# A nanobody against an Hpt domain-containing protein

Target, an Hpt domain-containing protein: MSGPQDPVVAEAMNRLWQKYLPQIEERVATLQRAADSLASGDLSPIEQKKAASDAHKLAGVLGTFGLTDGTDLAREAEGLYEGSEEEMRRLAARLATIAEGLQAMIANRK

Starting nanobody: QVQLQESGGGLVQAGGSLRLSCAAAGRTSSKYAMGWFRQAPGKEREFVGTMDWNAGEMYYADSVKGRFIISRDNAKNTVYLQMNSLKPEDTAVYYCAAFRFIGIPGLILAYWGQGTQVTVSS

Modelled complex:
């Protein structure tokens, strides 16, 4: 049986979003700090690994809450932080743009 | 488009465990998330938990967190709900749902299974 708009699922997902939003915001902040550190030449291996891990988790959680473009951005960031140092440094501005885009998506979600 | 079949319900003593299964047909993994809901007699259907697609993180209602575990077998297109430390207040018809966001994040298309009864005796 097909189900058009479903308020039960919609209400549940909105409650979950509100519950987990602080954690989601903190993961985006990790990406912002990593991009800032990369731009200043000060990204440590610990910070880089944390950024890759949080990007991975953002890709999952943003998809769960309907922000599939955010999943794509987060996967891109994960790949850059896990890839070659040369490519990561070359695309440092892209990583900053990704973090800004993720923050905007989160801010605009109702 | 999406057909769901729950199984695994039954009668269990308080403190016991059950594992529910939800087999999906016709679904594409990139379009639909899967979740569990339940409806106790005289109450509205309520959220139990859902699993995100990519990272495998699980999200649960506070009433079941720490006791229920969602898992998925992508090869079988099946989602599981392992229910531990069951209490009489867990007695309900349990429903599997497949859902996806349509357009803006507030709009959701959902498909439901027929439900499976779980009864927890004290």
């Amino acid at each position: 049986m097909s189900g058009p708009q479903d308020p039960v699922v919609a209400e549940a997902m909105n409650r979950l979003w509100q519950k987990y939003l602080p954690q989601i915001e903190e993961r985006v902040a990790t990406l912002q700090r990593a991009a800032d550190s990369l731009a200043s030449g000060d990204l440590s291996p610990i910070e880089q690994k944390k950024a890759a891990s949080d990007a991975h988790k953002l890709a999952g959680v943003l998809g769960t809450f309907g922000l599939t473009d955010g999943t794509d951005l987060a996967r891109e960031a994960e790949g850059l932080y896990e890839g070659s140092e040369e490519e990561m440094r070359r695309l440092a501005a892209r990583l900053a743009t990704i973090a800004e885009g993720l923050q905007a998506m989160i801010a605009n979600r109702k | 488009q999406v057909q769901l079949q729950e199984s695994g319900g039954g009668l269990v003593q308080a403190g016991g465990s059950l594992r529910l299964s939800c087999a999906a047909a016709g679904r594409t993994s990139s379009k639909y998330a899967m979740g569990w809901f339940r409806q106790a007699p005289g109450k509205e259907r309520e959220f139990v938990g859902t699993m995100d697609w990519n990272a495998g993180e699980m999200y649960y209602a506070d009433s079941v967190k720490g006791r229920f575990i969602i898992s998925r077998d992508n090869a079988k297109n099946t989602v599981y709900l392992q229910m531990n430390s069951l209490k009489p207040e867990d007695t309900a018809v349990y429903y599997c749902a497949a859902f996806r966001f349509i357009g803006i994040p507030g709009l959701i298309l959902a498909y439901w299974g027929q439900g499976t009864q779980v009864t927890v005796s004290s």

Residues are numbered sequentially along each chain, without an antibody numbering scheme. Every structure and outcome here is a prediction, with no measured affinity behind it.

The site was mostly helical. In the starting model, the binder's framework residues Phe37, Phe47 and Trp112, together with CDR3, covered a hydrophobic strip formed by target Val8, Val9, Ala12, Met13 and Leu16. CDR2 lay against target Gly60, Val61 and Thr64, while binder Asp62 formed a salt bridge with target Lys19. Each trial placed substitutions on the incumbent, the best design up to that point.

## Trial 1: Y59T and I108Q

Y59T with I108Q was predicted to be harmless, ranking about level with the starting design, which remained the incumbent. In CDR2, binder Tyr59 had covered target Leu16, Tyr20, Val61 and Thr64, whereas threonine met only Arg15. In CDR3, Gln108 stayed against target Ala10 and Met13 but lost the isoleucine's contact with Val9 and its backbone hydrogen bond to Asp6. The pose shifted, and new packing by binder Phe47 and Thr50 may have offset these losses.

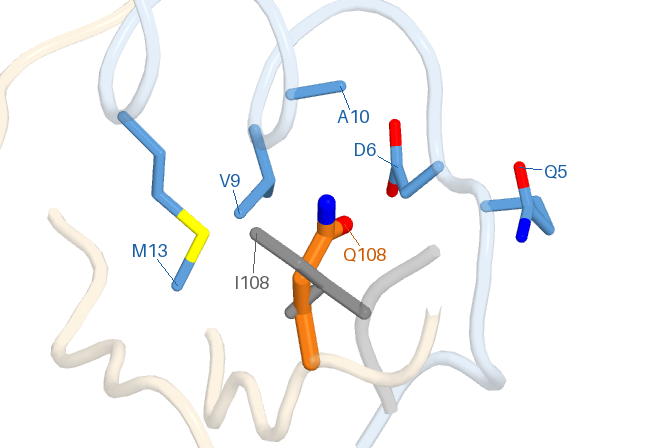
I108Q beside target Asp6, Val9, Ala10 and Met13, with the old side chain gray, the new one orange and target residues blue. Here and below, any dashes link polar atoms that lie close in one sampled model; a bond that most other predictions lack is treated as absent in the text.

## Trial 2: Y59F and I108F

The pair Y59F and I108F was inferior by the score and was dropped. Without its hydroxyl, binder residue 59 kept most of its packing but left target Leu16. Phe108 retained the isoleucine's contacts and reached on to target Phe65 and Arg109, while binder Phe101 lost hold of target Met13 and Phe65. The added ring may simply have displaced its neighbor.

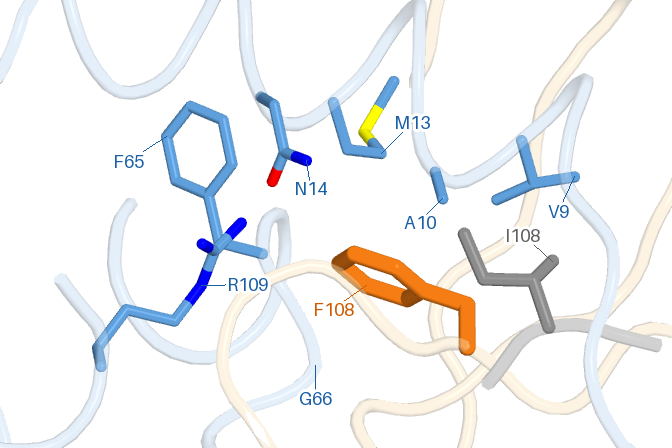
I108F among target Val9, Met13, Phe65 and Arg109.

## Trial 3: F99W and G106N

F99W and G106N, both in CDR3, were computed to be favorable and gave a new incumbent. Binder Trp99 sat on target Val9 and Met13 as phenylalanine had, and its larger ring plausibly covered those greasy side chains more fully. Asn106 grazed target Gln5, Asn14 and Arg109 as well as Ala10, which glycine had brushed. Binder Phe47 gained contact with target Met13 as Ile108 lost it. Neither substitution could be credited alone.

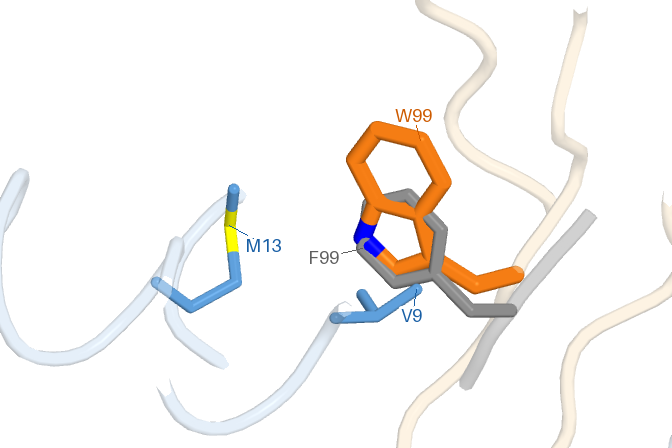
F99W against target Val9 and Met13.

## Trial 4: Y59F and L107I

Y59F with L107I made little difference to the score, so the incumbent stood. Binder Phe59 kept the tyrosine's packing on target Leu16, Tyr20 and Val61 and added Thr64, while Ile107 replaced leucine against target Gln5. The hydroxyl therefore looked dispensable, which pointed to I108F as the likelier liability in trial 2, although the backgrounds differed.

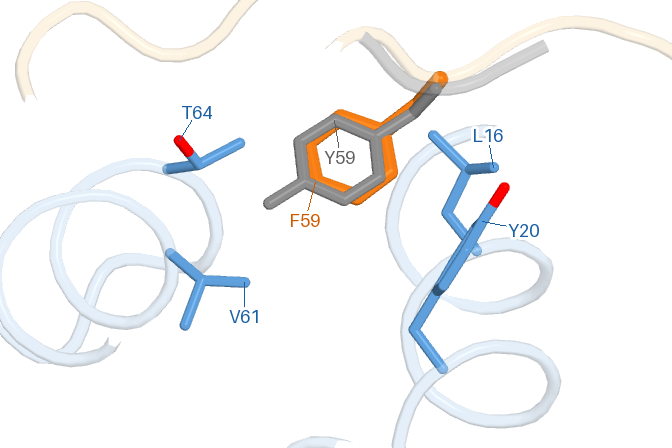
Y59F near target Leu16, Tyr20, Val61 and Thr64.

## Trial 5: I108N and A110M

Combining I108N and A110M was predicted to be very harmful, and both were discarded. Binder Asn108 gave up the backbone bond to target Asp6 and the packing on Val9 and Ala10, only skimming Gln5. Met110 lay on target Val9, where alanine had rested on Asp6. The pose moved, and binder Phe37 came off target Val8 and Ala12. Extra bulk at 110 may have pried the hydrophobic surfaces apart, though the polar residue at 108 could share the blame.

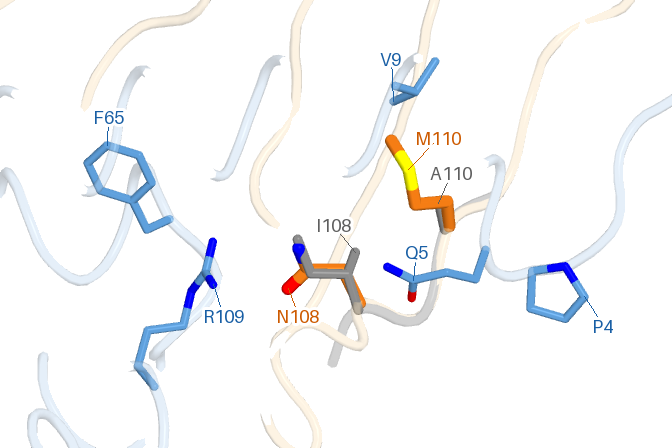
I108N and A110M near target Gln5 and Val9, with the old binder laid onto the new pose.

## Trial 6: W99V, F101M and A110I

W99V, F101M and A110I together were far inferior by the score and were not kept. Binder Trp99 and Phe101 had covered target Val9, Met13, Phe65 and Gly66, and Ala110 had touched Asp6. The variant could not be placed with confidence, leaving no new contacts to interpret. Removing both rings from that hydrophobic patch was a plausible cause, as was crowding at 110.

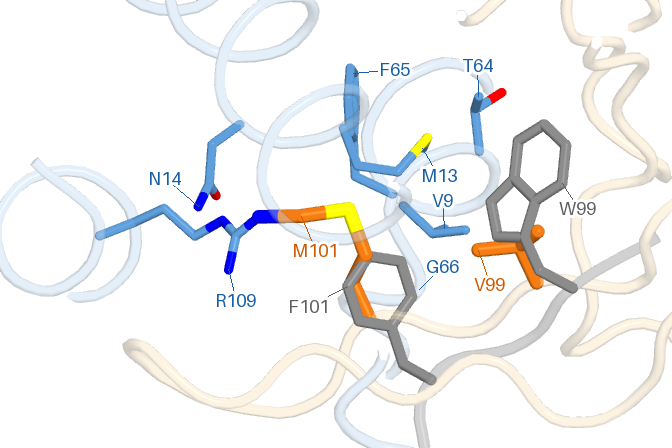
F101M and W99V, shown with target Val9, Met13, Phe65 and Gly66.

## Trial 7: L109N and Y111T

L109N with Y111T was computed to be roughly neutral, leaving the incumbent in place. Binder Leu109 and Tyr111 had only brushed the target's N-terminal residues Ser2 to Pro4. Asn109 still grazed target Pro4, and Thr111 found no lasting partner. These peripheral side chains seemed to contribute little. The backbone bond from binder Tyr60 to target Lys19 also disappeared without evident cost.

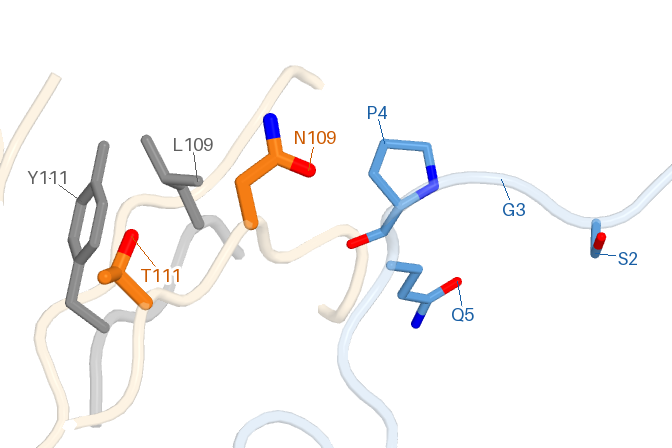
L109N and Y111T beside target Ser2, Gly3 and Pro4.

## Trial 8: N54G and F101G

N54G and F101G were predicted to be harmless but did not displace the incumbent. Binder residue 54 lost its hydrogen bond to target Arg75. Residue 101 lost its packing on target Met13 and Phe65, retaining only glancing contact with Gly66 and Thr68. Binder Trp99 gained a hydrogen bond to the backbone of target Thr64, perhaps compensating. This tolerance suggested that losing the Phe101 ring was not enough to explain trial 6.

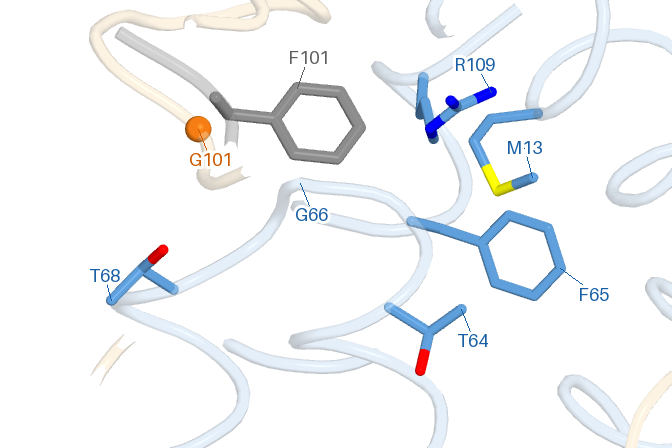
F101G near target Met13, Phe65, Gly66 and Thr68.

## Trial 9: N54T, P105R and A110L

The set N54T, P105R and A110L was computed to be unfavorable and was set aside. Binder Thr54 preserved the bond to target Arg75 and added packing on Ala59 and Gly60. However, Arg105 put a positive charge close to target Arg109, on which proline had packed. Leu110 spread from target Asp6 onto Val9, and binder Ile108 lost its backbone bond to Asp6. Charge repulsion and crowding were both reasonable suspects.

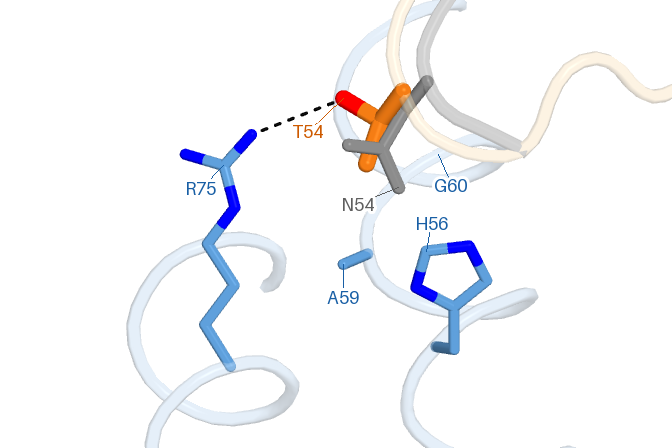
N54T beside target Ala59, Gly60 and Arg75.

## Trial 10: T28G, I102V and L107V

The score was essentially unmoved by T28G, I102V and L107V, and none was carried forward. Binder positions 28, in CDR1, and 102 had no persistent contact with the target before or after. Val107 rested on target Pro4 where leucine had met Gln5, a small exchange at the rim of the site.

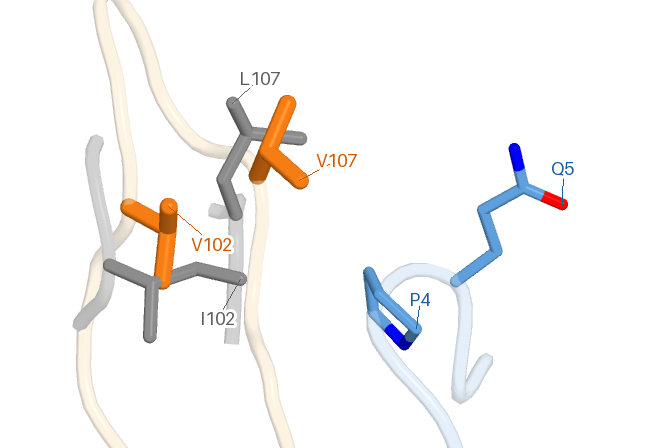
L107V and I102V, shown with target Pro4 and Gln5.

## Trial 11: Y59R and I102K

Y59R with I102K was predicted to be harmful, so the incumbent held. Binder Arg59 packed on target Tyr20, Val61 and Thr64 but lost the tyrosine's contact with Leu16. Lys102, like isoleucine, stayed clear of the target. A charged group may have been poorly suited to the largely nonpolar surface at 59, though the contacts did not settle the cause.

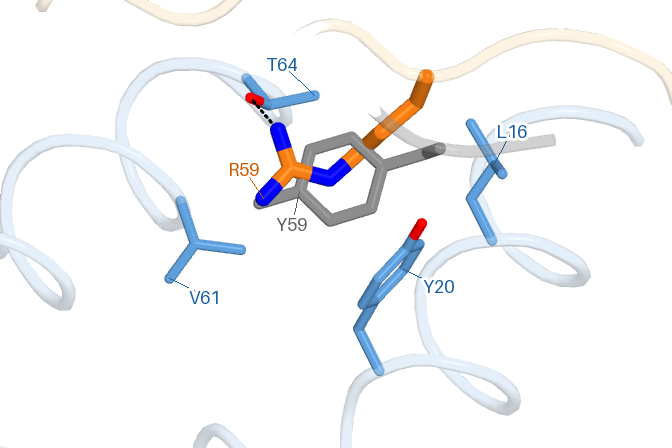
Y59R near target Leu16, Tyr20, Val61 and Thr64.

## Trial 12: D52N, W99F and F101I

D52N, W99F and F101I proved strongly unfavorable in the computation and were rejected. Binder Asp52 had packed on target Gly60 and bonded to the Val61 backbone, whereas asparagine bonded to the Gly60 backbone and to Thr64. Phe99 still met target Val9 and Met13, but Ile101 no longer reached Met13. Since even glycine had been tolerated at 101, the smaller ring at 99 or the altered bonding at 52 seemed the likelier cause.

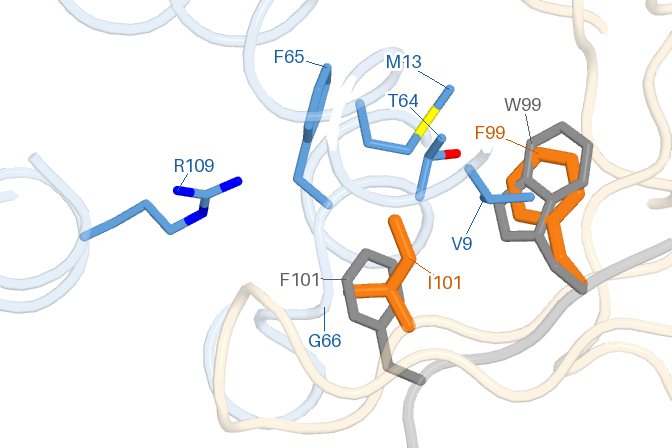
F101I and W99F against target Val9, Met13, Phe65 and Gly66.

## Trial 13: T50D and E57Q

By the score, T50D with E57Q was far inferior, and the incumbent was retained. Binder Thr50 and Glu57 had only grazed target Leu16 and Lys57, respectively. Asp50 now packed on and hydrogen-bonded to target Thr64, and Gln57 lay on Gly60. These added contacts did not explain the decline. Possibly it was costly to bury a carboxylate at 50, or to remove one near target Lys57.

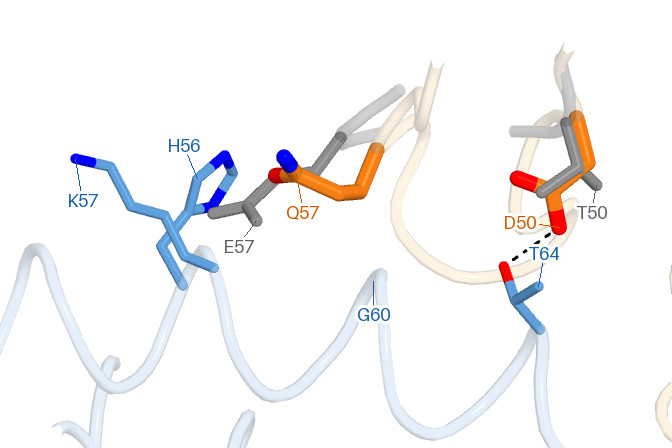
E57Q and T50D near target Lys57, Gly60 and Thr64, with the old binder laid onto the new pose.

## Trial 14: G56D and I108V

G56D with I108V was predicted to be helpful, and this design became the incumbent. Binder Asp56 formed a hydrogen bond to target His56, where glycine had offered no stable contact. Val108 preserved the backbone bond to target Asp6 and the packing on Val9 and Ala10 with a smaller side chain. Binder Trp53 also settled onto target Gly60, making hydrogen bonds to the backbone there and at Gly63. Closer seating of CDR2 probably contributed, though the substitutions were not tested separately.

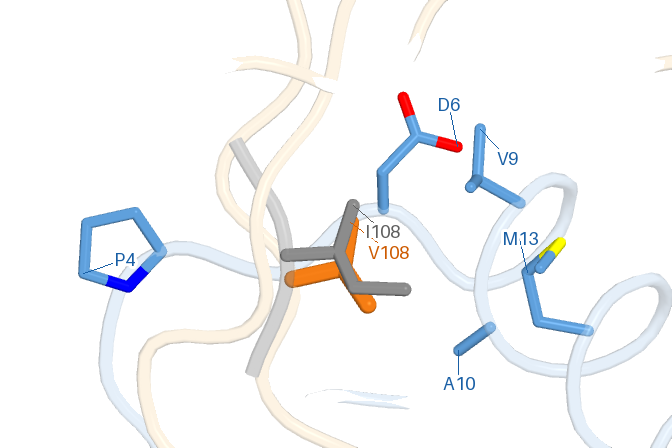
I108V beside target Asp6, Val9 and Ala10.

## Trial 15: W99L and L107E

W99L and L107E were computed to be highly unfavorable and went no further. Binder Leu99 still touched target Val9 and Met13, while Glu107 loosened the leucine's contact with Gln5. Farther away, binder Phe37 left target Val8 and Ala12, and Trp53 lost its backbone bond to Gly60. The large indole at 99 may have helped seat the whole interface, although the new charge at 107 could not be excluded.

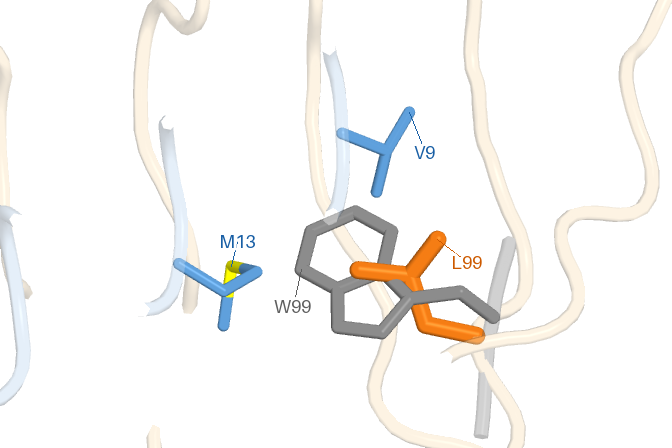
W99L against target Val9 and Met13.

## Trial 16: Y59H and V108H

Y59H with V108H was far inferior to the incumbent by the score and was dropped. Binder His59 kept the tyrosine's contacts with target Leu16 and Tyr20. His108 stayed on target Val9 and Ala10 and spread onto Gln5 and Asp6, its backbone now bonding to Gln5. Meanwhile, binder Trp53 lost packing on target Gly60 and Thr64. As with Phe108, a ring here may have gained local contacts at the expense of others.

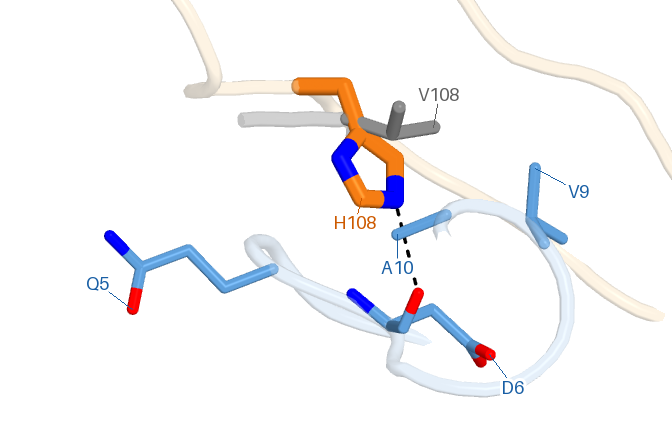
V108H among target Gln5, Asp6, Val9 and Ala10, with the old binder laid onto the new pose.

## Trial 17: M51T, W53L and Y59V

A large penalty was predicted for M51T, W53L and Y59V, so the incumbent stayed. Binder residue 51 still only grazed target Thr64, and Val59 kept contact with Leu16 and Tyr20. The main change was at 53. Tryptophan had lain across target Gly60, Gly63, Thr64, Thr68 and Thr71, secured by hydrogen bonds, whereas leucine touched only Gly63. Glycines leave a helix surface flat and its backbone exposed, which probably suited the broad indole better.

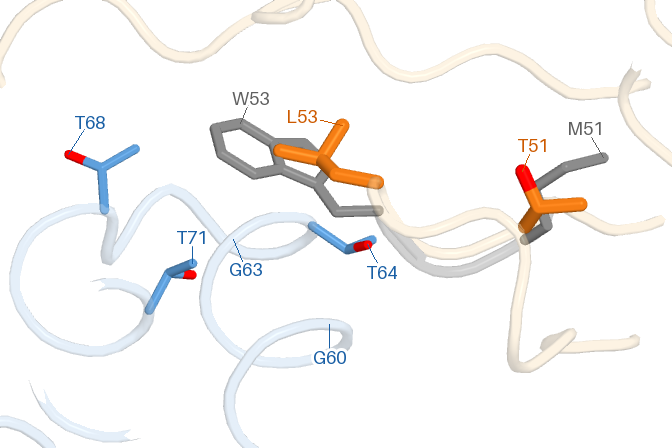
W53L and M51T beside target Gly60, Gly63, Thr64, Thr68 and Thr71.

## Trial 18: A33N, I104G and L107N

A33N, I104G and L107N were superior by the score and were adopted. In CDR1, binder Asn33 packed on target Thr64 and hydrogen-bonded to its backbone, where alanine had made no steady contact. Gly104 surrendered packing on target Gly66, Leu67 and Arg109, and Asn107 left Gln5. The new polar anchor may have outweighed those losses, or the trimmed CDR3 may have fitted more easily.

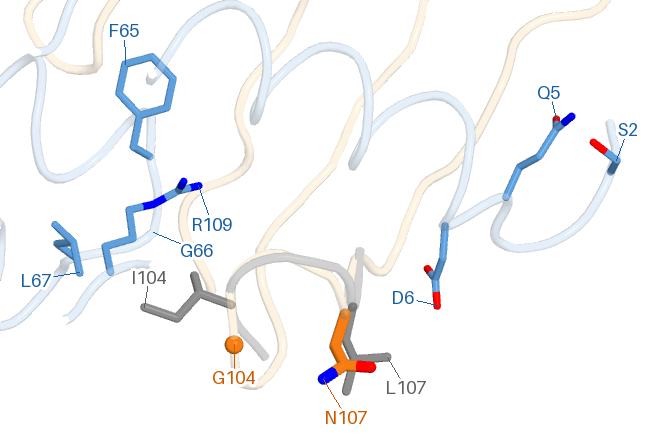
I104G and L107N, shown with target Gln5, Gly66, Leu67 and Arg109.

## The resulting design

The trial 18 design was the best overall: QVQLQESGGGLVQAGGSLRLSCAAAGRTSSKYNMGWFRQAPGKEREFVGTMDWNADEMYYADSVKGRFIISRDNAKNTVYLQMNSLKPEDTAVYYCAAWRFIGGPNNVLAYWGQGTQVTVSS

It carried A33N, G56D, F99W, I104G, G106N, L107N and I108V. It ranked far above the start, and its predicted interface was confident. In this model, binder Asn106 hydrogen-bonded to target Asn14, and binder Glu57 formed a salt bridge with target Arg27.

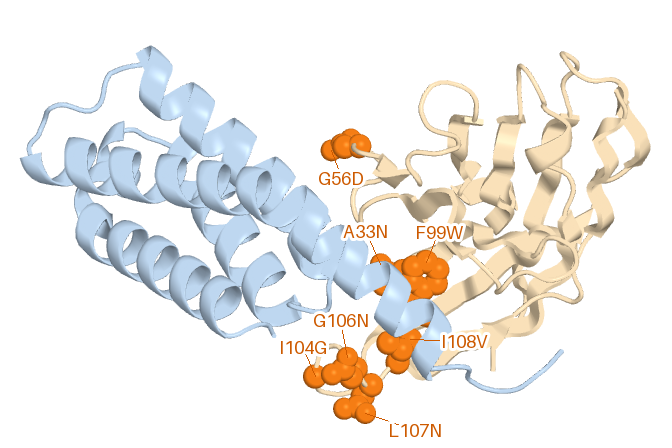
The whole final complex, with the target pale blue, the binder pale orange and side chains that differ from the start as orange spheres.

## What the predictions favored for this target

The predictions favored large aromatic side chains on two target surfaces. On the strip from Val8 to Leu16, these were binder Trp99, Phe37, Phe47 and Trp112. On the flat helix face around Gly60, Gly63 and Thr64, it was binder Trp53. Every trial that replaced Trp99 or Trp53 fared far worse, though always with other substitutions present.

Around those surfaces, the best model placed polar binder residues with specific target partners: Asn33 with the Thr64 backbone, Asp56 with His56, Glu57 with Arg27, Asp62 with Lys19 and Asn106 with Asn14. Compact side chains were favored near target Asp6, Val9 and Ala10, with valine at binder 108 and alanine at 110. Tyrosine or phenylalanine served at binder 59, while positions 101, 107, 109 and 111 tolerated some smaller side chains.

The changes to avoid, as inferred from combined substitutions, were rings at binder 108, added bulk at 110, a positive charge facing target Arg109, and the pairing of Asp50 with Gln57. Extra local contacts often accompanied a poorer prediction, especially when packing elsewhere was disturbed.